# Mutants of a minibinder against a DinB family protein

A helical tryptophan, with leucines and charged side chains around it, is the landmark of this site on a DinB family protein from Micrococcales. Facing it is a 63-residue minibinder that approaches with three helices.

Target sequence: MGRVEGSWRQATDRASALPDGAVDVSVEGEWCFSQTLRHLVFATGAWLSRGIQGAEEPFHPLGQPRAGWEDDGVDLAFFASTPPPYEEMPAVRSERLAQVREFLASVDDAGLDEERRHPWSPEYPETVRSCFHVILEEEWEHLRYALRDLDALDDAAAQGR

Starting binder sequence: RRTFKDLKERMRELLPVALVLDFLDFLIDNFTDSEIVAMDDDDSDEIMEAAFELLDEFVEENR

Predicted complex (target, then binder):
């Protein structure tokens, strides 16, 4: 198992060990843990499934697009308007990251240089390579935010002792 | 001082994208969760210096 996947599993286990509802708590006005997972599900749909693979139905309904986007082939009603049961999120997340890792392992340098389009601003050019950079950087940035937020939630829980 | 944004730019410059996820795995193995969180802090210079050294080592090992 990859260490990035392991870190996300450990973060998920930490979140599950907190009092009920903790995954829906916003820390300092930022996305809660559940919203972070939903955005990463969306990001792999946008950048891997649509951007790289050209899939007709690239998104998972558990995803959450960022606020302020134009509907450029994305039906916002497709995504759950009420947070779904949290229990489904870790499995969907793990499957999406595994798909990223599997596809990246299968592509050669010529495949990485193939032209693509930005998944919601198609006038902007991309490559398979640049889409992967976005995916992987999103994974890292959001892992850092999640760990920071879990530390804050752990501290709040400890204050009652 | 070098920042987490600088590290990302350097990764794109030096590291074949096929190895980026493997490098992130390597980076996570070499830092604690607290150090990973701290990489974007003002007093993160030692952590960032170590991260850049790990990138250089990883690139050299995979040439």
């Amino acid at each position: 198992m990859g260490r990035v996947e392991g870190s996300w599993r450990q973060a998920t286990d930490r979140a599950s060990a907190l009092p009920d509802g903790a995954v829906d708590v916003s820390v300092e006005g930022e996305w809660c843990f559940s919203q972070t997972l939903r955005h990463l599900v969306f990001a792999t749909g946008a950048w891997l499934s649509r951007g790289i693979q050209g899939a007709e139905e690239p998104f998972h309904p558990l995803g959450q697009p960022r606020a302020g986007w134009e509907d450029d082939g994305v039906d916002l009603a497709f995504f759950a308007s009420t947070p779904p049961p949290y229990e489904e999120m870790p499995a969907v997340r793990s499957e999406r990251l595994a798909q990223v890792r599997e596809f990246l392992a299968s592509v050669d340098d010529a495949g990485l240089d193939e032209e693509r389009r930005h998944p919601w601003s198609p006038e902007y050019p991309e490559t398979v390579r640049s889409c992967f950079h976005v995916i992987l950087e999103e994974e890292w940035e959001h892992l850092r935010y999640a760990l920071r937020d879990l530390d804050a939630l752990d501290d709040a829980a400890a204050q009652g002792r | 001082r070098r920042t987490f944004k600088d590290l990302k730019e350097r990764m794109r410059e030096l590291l074949p994208v096929a190895l980026v996820l493997d490098f992130l795995d390597f980076l996570i193995d070499n830092f604690t969760d607290s150090e990973i969180v701290a990489m974007d802090d003002d007093d993160s210079d030692e952590i960032m210096e170590a991260a850049f050294e790990l990138l250089d080592e990883f690139v050299e090992e995979n040439r």

All structures and effects on binding here are a prediction model's presumably reasonable guesses, not measurements.

That tryptophan is the target's W140. Every edit is made in the binder, and each mutant is compared with its parent, the best design so far. The first parent is the starting binder.

## Mutant 1: D29W/I36E

Q: Is D29W/I36E predicted to bind the target less or more avidly than the parent?

A: Far less avidly. In the parent, D29 forms a salt bridge with target R3, while binder I36 lies against target W140 and R144. The mutant cannot be placed reliably. Losing the bridge or putting a charge beside the tryptophan could each be costly, but their effects cannot be separated.

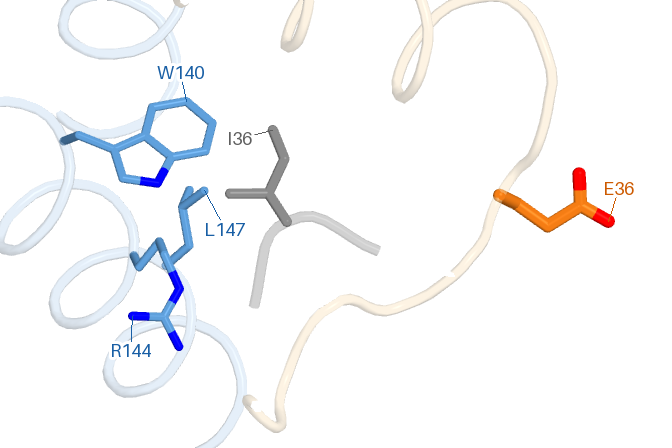
I36E, overlaid on the parent's pose near target W140, R144 and L147, with the old side chain gray, the new one orange and target residues blue. These views use one predicted model apiece and draw its polar contacts as dashes; the text goes by what most predictions agree on, which may be fewer bonds.

## Mutant 2: D29E

Q: Would D29E hurt how this binder sticks to the target?

A: No, the prediction shows no real effect, and the parent stays. Glutamate at this helix 2 position keeps the salt bridge to target R3. The flexible arginine presumably accommodates either length of acidic side chain.

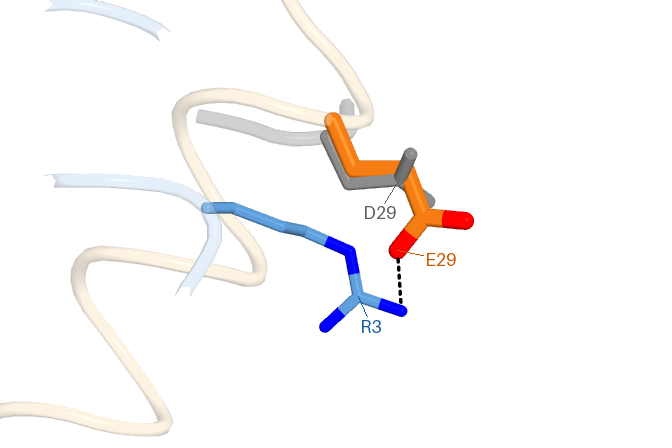
D29E beside target R3.

## Mutant 3: L27K/D40L

Q: Is L27K/D40L likely to gain or lose affinity?

A: It is predicted to lose a great deal. Binder L27, on helix 2, originally touches target W140, and the binder's loop residue D40 touches target R144. No dependable arrangement emerges for the mutant. Lysine may be a poor substitute for leucine's nonpolar surface, though removing an acid near the arginine could also matter.

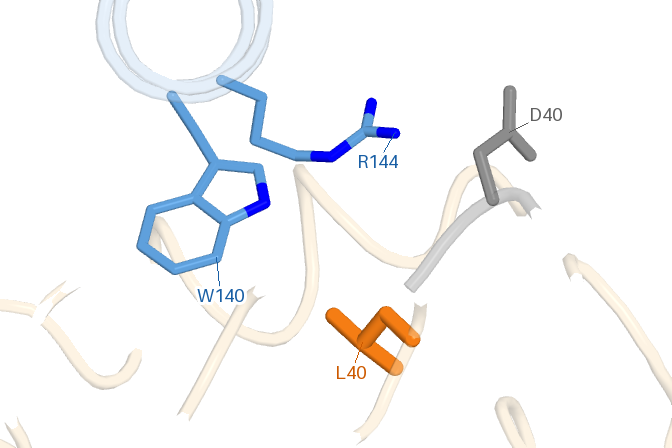
D40L, superimposed on the parent's pose, with target W140 and R144.

## Mutant 4: V37A

Q: Can you tell whether V37A is expected to bind less or more avidly than the parent?

A: About equally avidly, so the edit is not kept. Alanine on helix 3 still touches target L147 and R148 but loses valine's backbone hydrogen bond to target R144. Binder I36 also loses its backbone bond to that arginine, while binder M39 gains one, which may compensate.

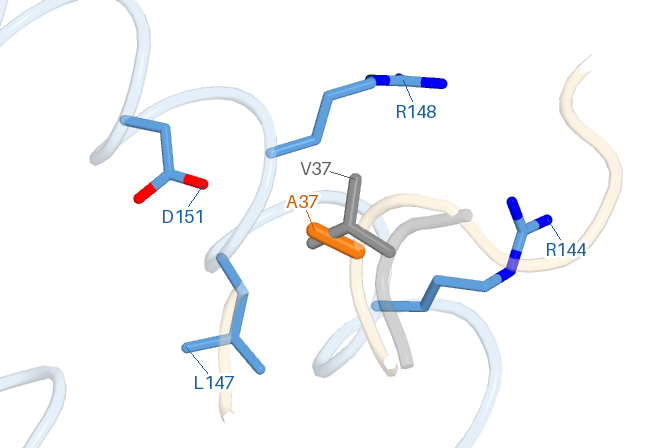
V37A among target R144, L147, R148 and D151.

## Mutant 5: L21Y

Q: Would L21Y weaken the binder's hold on the target?

A: Yes, it is predicted to. The parent's L21, on helix 2, nestles among target V4, R101 and L136. The mutant's placement is uncertain, so its contacts are unknown. A larger ring with a polar tip may fit poorly where leucine sits.

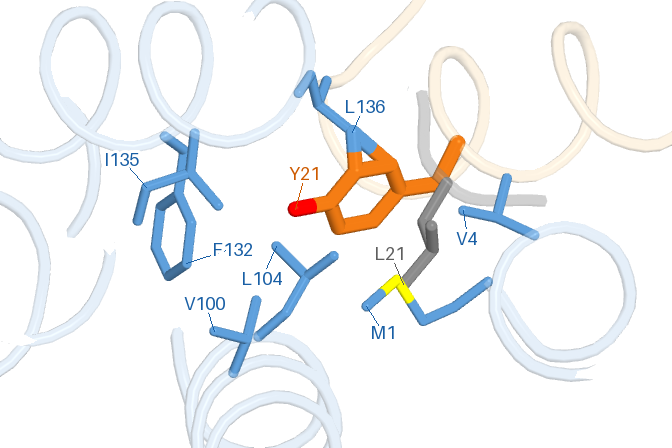
L21Y with surrounding target residues, including V4, L104, F132 and L136.

## Mutant 6: V17Y/D22Y

Q: In your assessment, does V17Y/D22Y gain or lose affinity?

A: It is expected to lose affinity. On the parent's helix 2, V17 sits against target L112, R129, F132 and H133, whereas binder D22 only grazes target R101. The mutant yields no trustworthy complex. Crowding at the valine's site is plausible, but neither edit is tested alone.

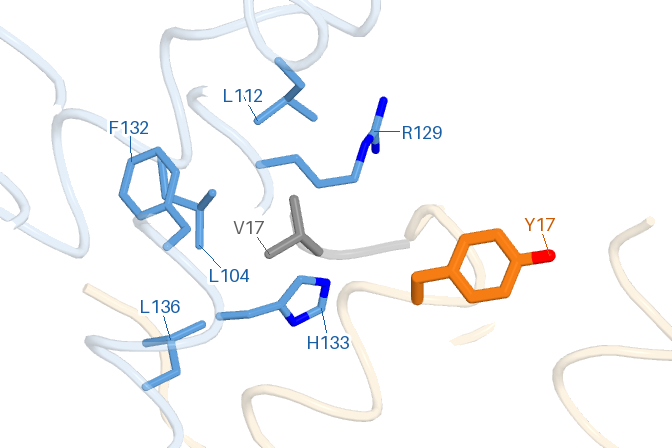
V17Y, laid over the parent's pose, near target L112, R129, F132 and H133.

## Mutant 7: K8E

Q: Does the modelled K8E mutant bind less or more avidly than the parent?

A: Less avidly. Binder K8, on helix 1, touches target E137 and forms a salt bridge with target E141. Reversing its charge probably trades attraction for repulsion, although the mutant's position is too uncertain to confirm this.

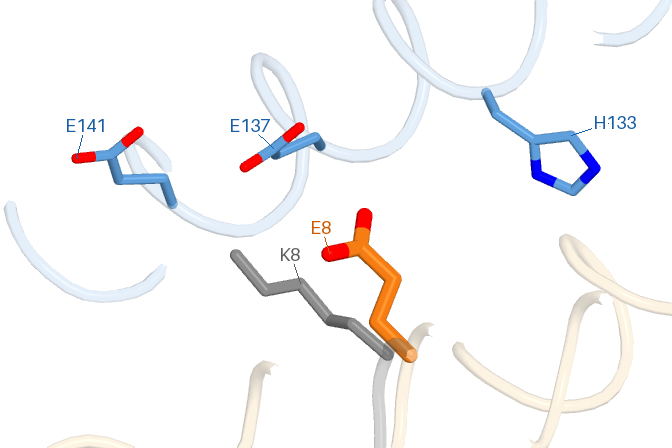
K8E with target H133, E137 and E141.

## Mutant 8: K8F

Q: Would K8F hurt binding to the target?

A: No, it is predicted to help greatly, and this mutant becomes the parent. Phenylalanine gives up the salt bridge to target E141, keeps contact with target E137 and reaches target H133 and L136. Binder R12 also loses its bridge to target E137. Covering this helix surface with a broad nonpolar ring appears to be worth more than those charge pairs.

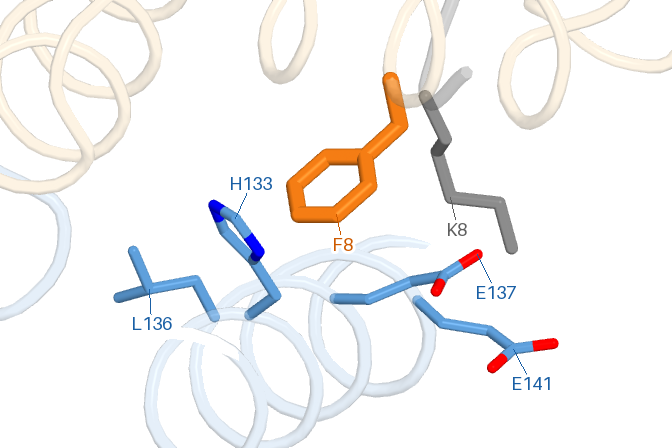
K8F with target H133, L136, E137 and E141.

## Mutant 9: I28L/V37A

Q: Is affinity likely to rise or fall with I28L/V37A?

A: It is predicted to fall sharply. Binder I28 touches target G2, V4 and W140; leucine keeps the tryptophan but exchanges the others for target R3. Binder A37 still meets target L147 and R148, without the backbone bond to target R144. Both edits conserve nonpolar character while changing shape, and this mutant alone cannot apportion the loss.

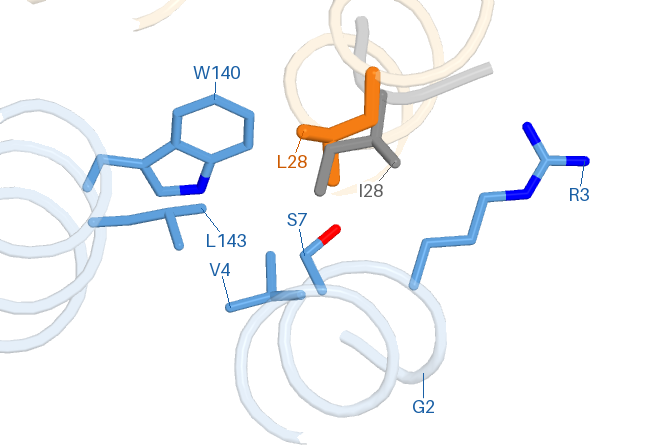
I28L near target G2, R3, V4 and W140.

## Mutant 10: V37A

Q: In the parent carrying F8, is V37A alone predicted to bind less or more avidly?

A: Far less avidly. Alanine again keeps target L147 and R148 and loses the backbone bond to target R144. Farther away, binder V17, V20 and L21 lose touch with target L104, L136 and R101, respectively, suggesting that helix 2 shifts.

An edit that is neutral in mutant 4 can thus be costly in another background. It could also account for mutant 9, leaving the effect of I28L unresolved.

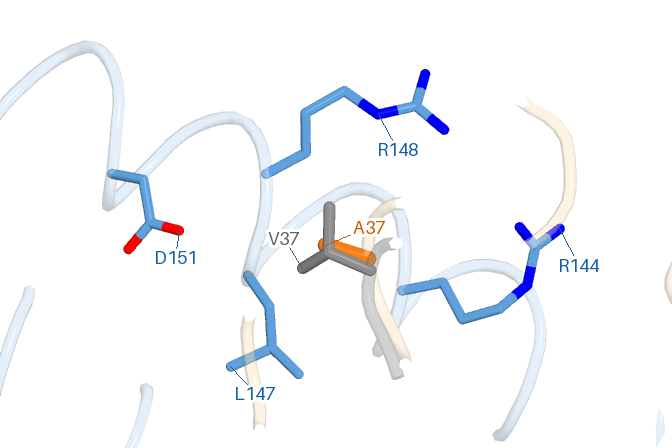
V37A beside target R144, L147, R148 and D151.

## Mutant 11: I28K/I36M

Q: Would I28K/I36M hurt how the binder sticks?

A: Yes, it is predicted to hurt badly. Both parent isoleucines touch target W140, with binder I28 also meeting target G2 and V4, and binder I36 meeting target R144. The mutant has no convincing docked position. Burying a lysine may be expensive, but the methionine could contribute too.

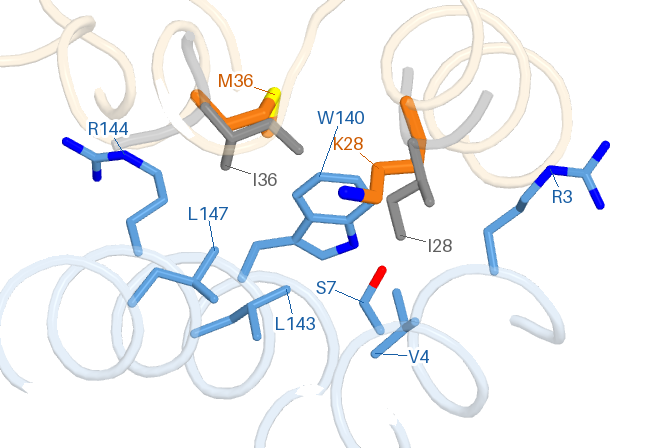
I28K/I36M with target residues including V4, W140, L143 and R144.

## Mutant 12: F4Y

Q: Should we expect F4Y to gain or lose affinity?

A: A loss is predicted. The parent's F4, on helix 1, touches target W140. Tyrosine keeps that contact and adds target E141 and R144, while binder F8 loses target H133. The contacts do not readily explain the result; perhaps the hydroxyl sheds water without finding a hydrogen-bond partner.

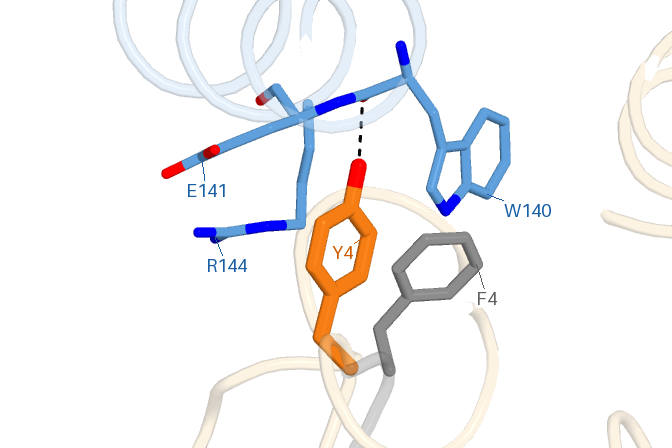
F4Y against target W140, E141 and R144.

## Mutant 13: V17I/L24W

Q: Is V17I/L24W computed to bind less or more avidly than the parent?

A: Far less avidly. At binder position 17, isoleucine loses target L104 and R129 and picks up target F132. At binder position 24, leucine touches only target W140, whereas tryptophan also reaches target V4, L136 and E139. Binder F8 and L21 lose target H133 and R101, respectively. Extra bulk at either position may disturb the surrounding fit.

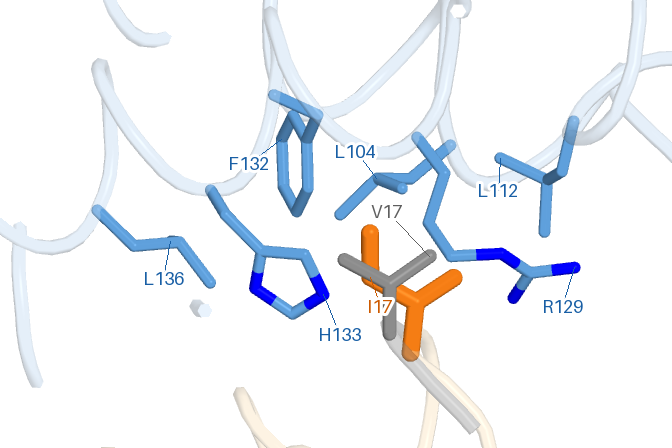
V17I among target L104, L112, R129, F132 and H133.

## Mutant 14: A18K/L24Y

Q: Would A18K/L24Y loosen the binder's grip?

A: No, it is expected to help, and both edits join F8 in the new parent. Binder A18 scarcely reaches target L104, but lysine hydrogen-bonds to the backbone of target L104, A105 and V107. Binder Y24 keeps leucine's contact with target W140, adds target V4 and L136, and hydrogen-bonds to the latter's backbone.

Lysine's amine suits the free carbonyls typical of a helix end, while tyrosine combines packing with a polar anchor. Either or both may supply the gain.

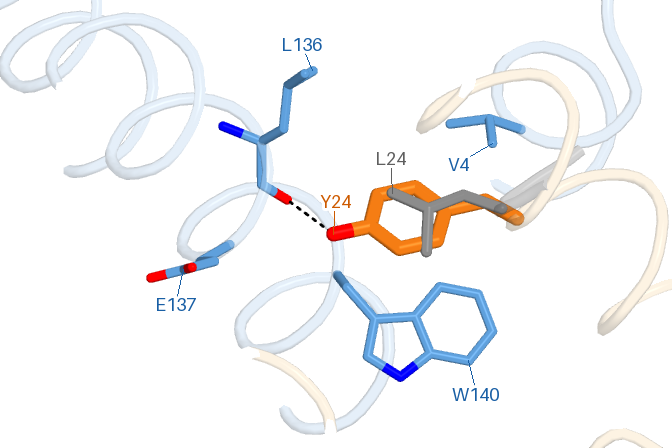
L24Y with target V4, L136, E137 and W140.

## Mutant 15: M39H

Q: Is M39H likely to gain or lose affinity?

A: Likely neither; predicted affinity holds, and the parent stays. Binder M39, on helix 3, rests against target W140, while histidine merely brushes target R148. A backbone bond to target R144 passes from binder V37 to I36. The methionine's contact seems dispensable in this setting.

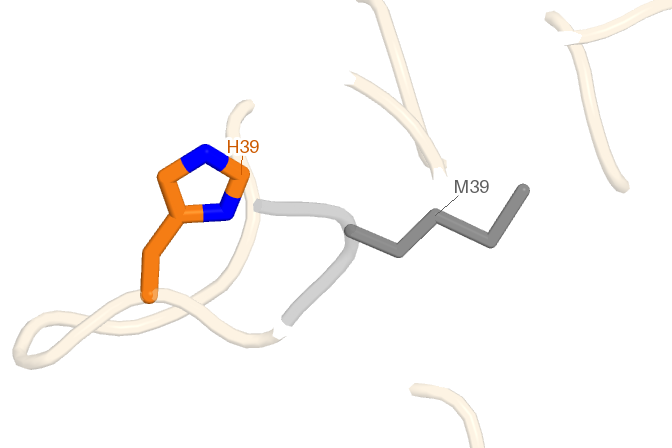
M39H, with the parent laid onto the mutant's pose and no target residue near enough to draw.

## Mutant 16: F8L

Q: Do you expect F8L to bind less or more avidly than the parent?

A: Less avidly, by prediction. In this parent, F8 spans target E137, W140 and E141, and leucine retains only the first. Binder F4 also loses target R144. Nonpolar character alone seems insufficient here, with the ring's breadth and reach probably mattering.

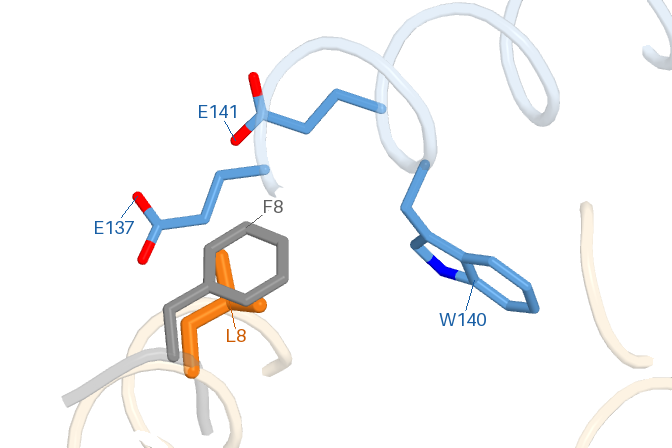
F8L beside target E137, W140 and E141.

## Mutant 17: F4M

Q: Would F4M hurt how this binder sticks to the target?

A: No, it is predicted to help, and the edit is carried forward. Methionine touches target W140, E141 and R144, just as phenylalanine does in this parent. Nearby, binder I36 gains a backbone bond to target R144 and binder M39 gains contact with it, although binder D40 nears the like-charged target E141. A flexible side chain may let helix 3 settle more closely than either aromatic ring allows.

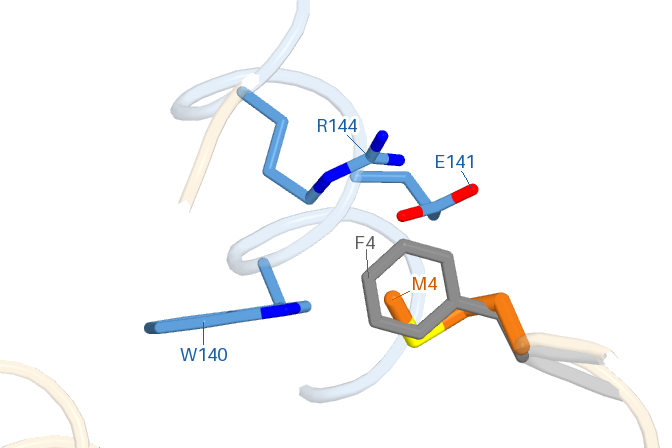
F4M against target W140, E141 and R144.

## Mutant 18: M39S

Q: Would you judge M39S to gain or lose affinity?

A: It is predicted to lose affinity, so the parent stays. Binder M39 now lies against both target W140 and R144. Serine replaces that packing with a hydrogen bond to the arginine, which also gains a salt bridge from binder D40. These polar links apparently do not repay the lost bulk. Since histidine is tolerated in an earlier parent, size or background may matter more than methionine itself.

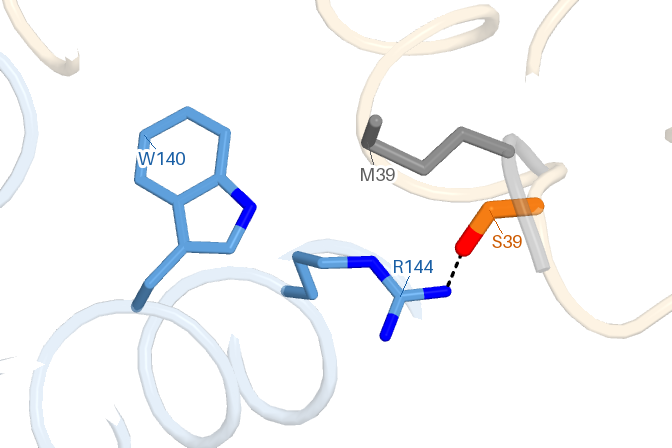
M39S near target W140 and R144.

## The best design

Mutant 17 ranks highest. It carries F4M/K8F/A18K/L24Y and is predicted to bind far better than the starting binder, with a confidently modelled interface.

Final binder sequence: RRTMKDLFERMRELLPVKLVLDFYDFLIDNFTDSEIVAMDDDDSDEIMEAAFELLDEFVEENR

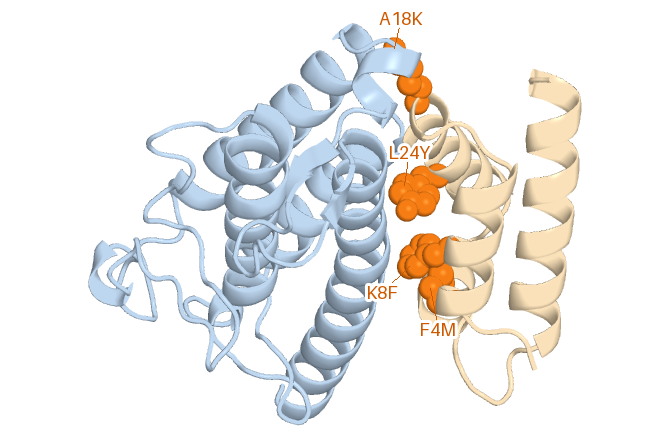
The whole final complex, with the target pale blue, the binder pale orange and the side chains of F4M/K8F/A18K/L24Y as orange spheres.

## What this target wants from a binder

The predictions favor a largely nonpolar collar around target W140, built from binder M4, F8, Y24, L27, I28, I36 and M39. Single edits give the clearest guidance. Binder position 8 does best with phenylalanine, despite the neighboring target glutamates, and position 4 prefers flexible methionine to the rings tried. Binder K18 and Y24 are favored as a pair, both offering hydrogen bonds to the target's backbone.

Elsewhere on the binder, the predictions favor leucine over tyrosine at 21, methionine over serine at 39 and, once F8 is present, valine over alanine at 37. Either acid at 29 can pair with target R3.

They argue against an acid or a leucine at binder position 8 and tyrosine at 4. Less certainly, because the evidence comes from paired edits, they discourage charges at 27, 28 and 36, anything larger than valine at 17, and tryptophan at 24.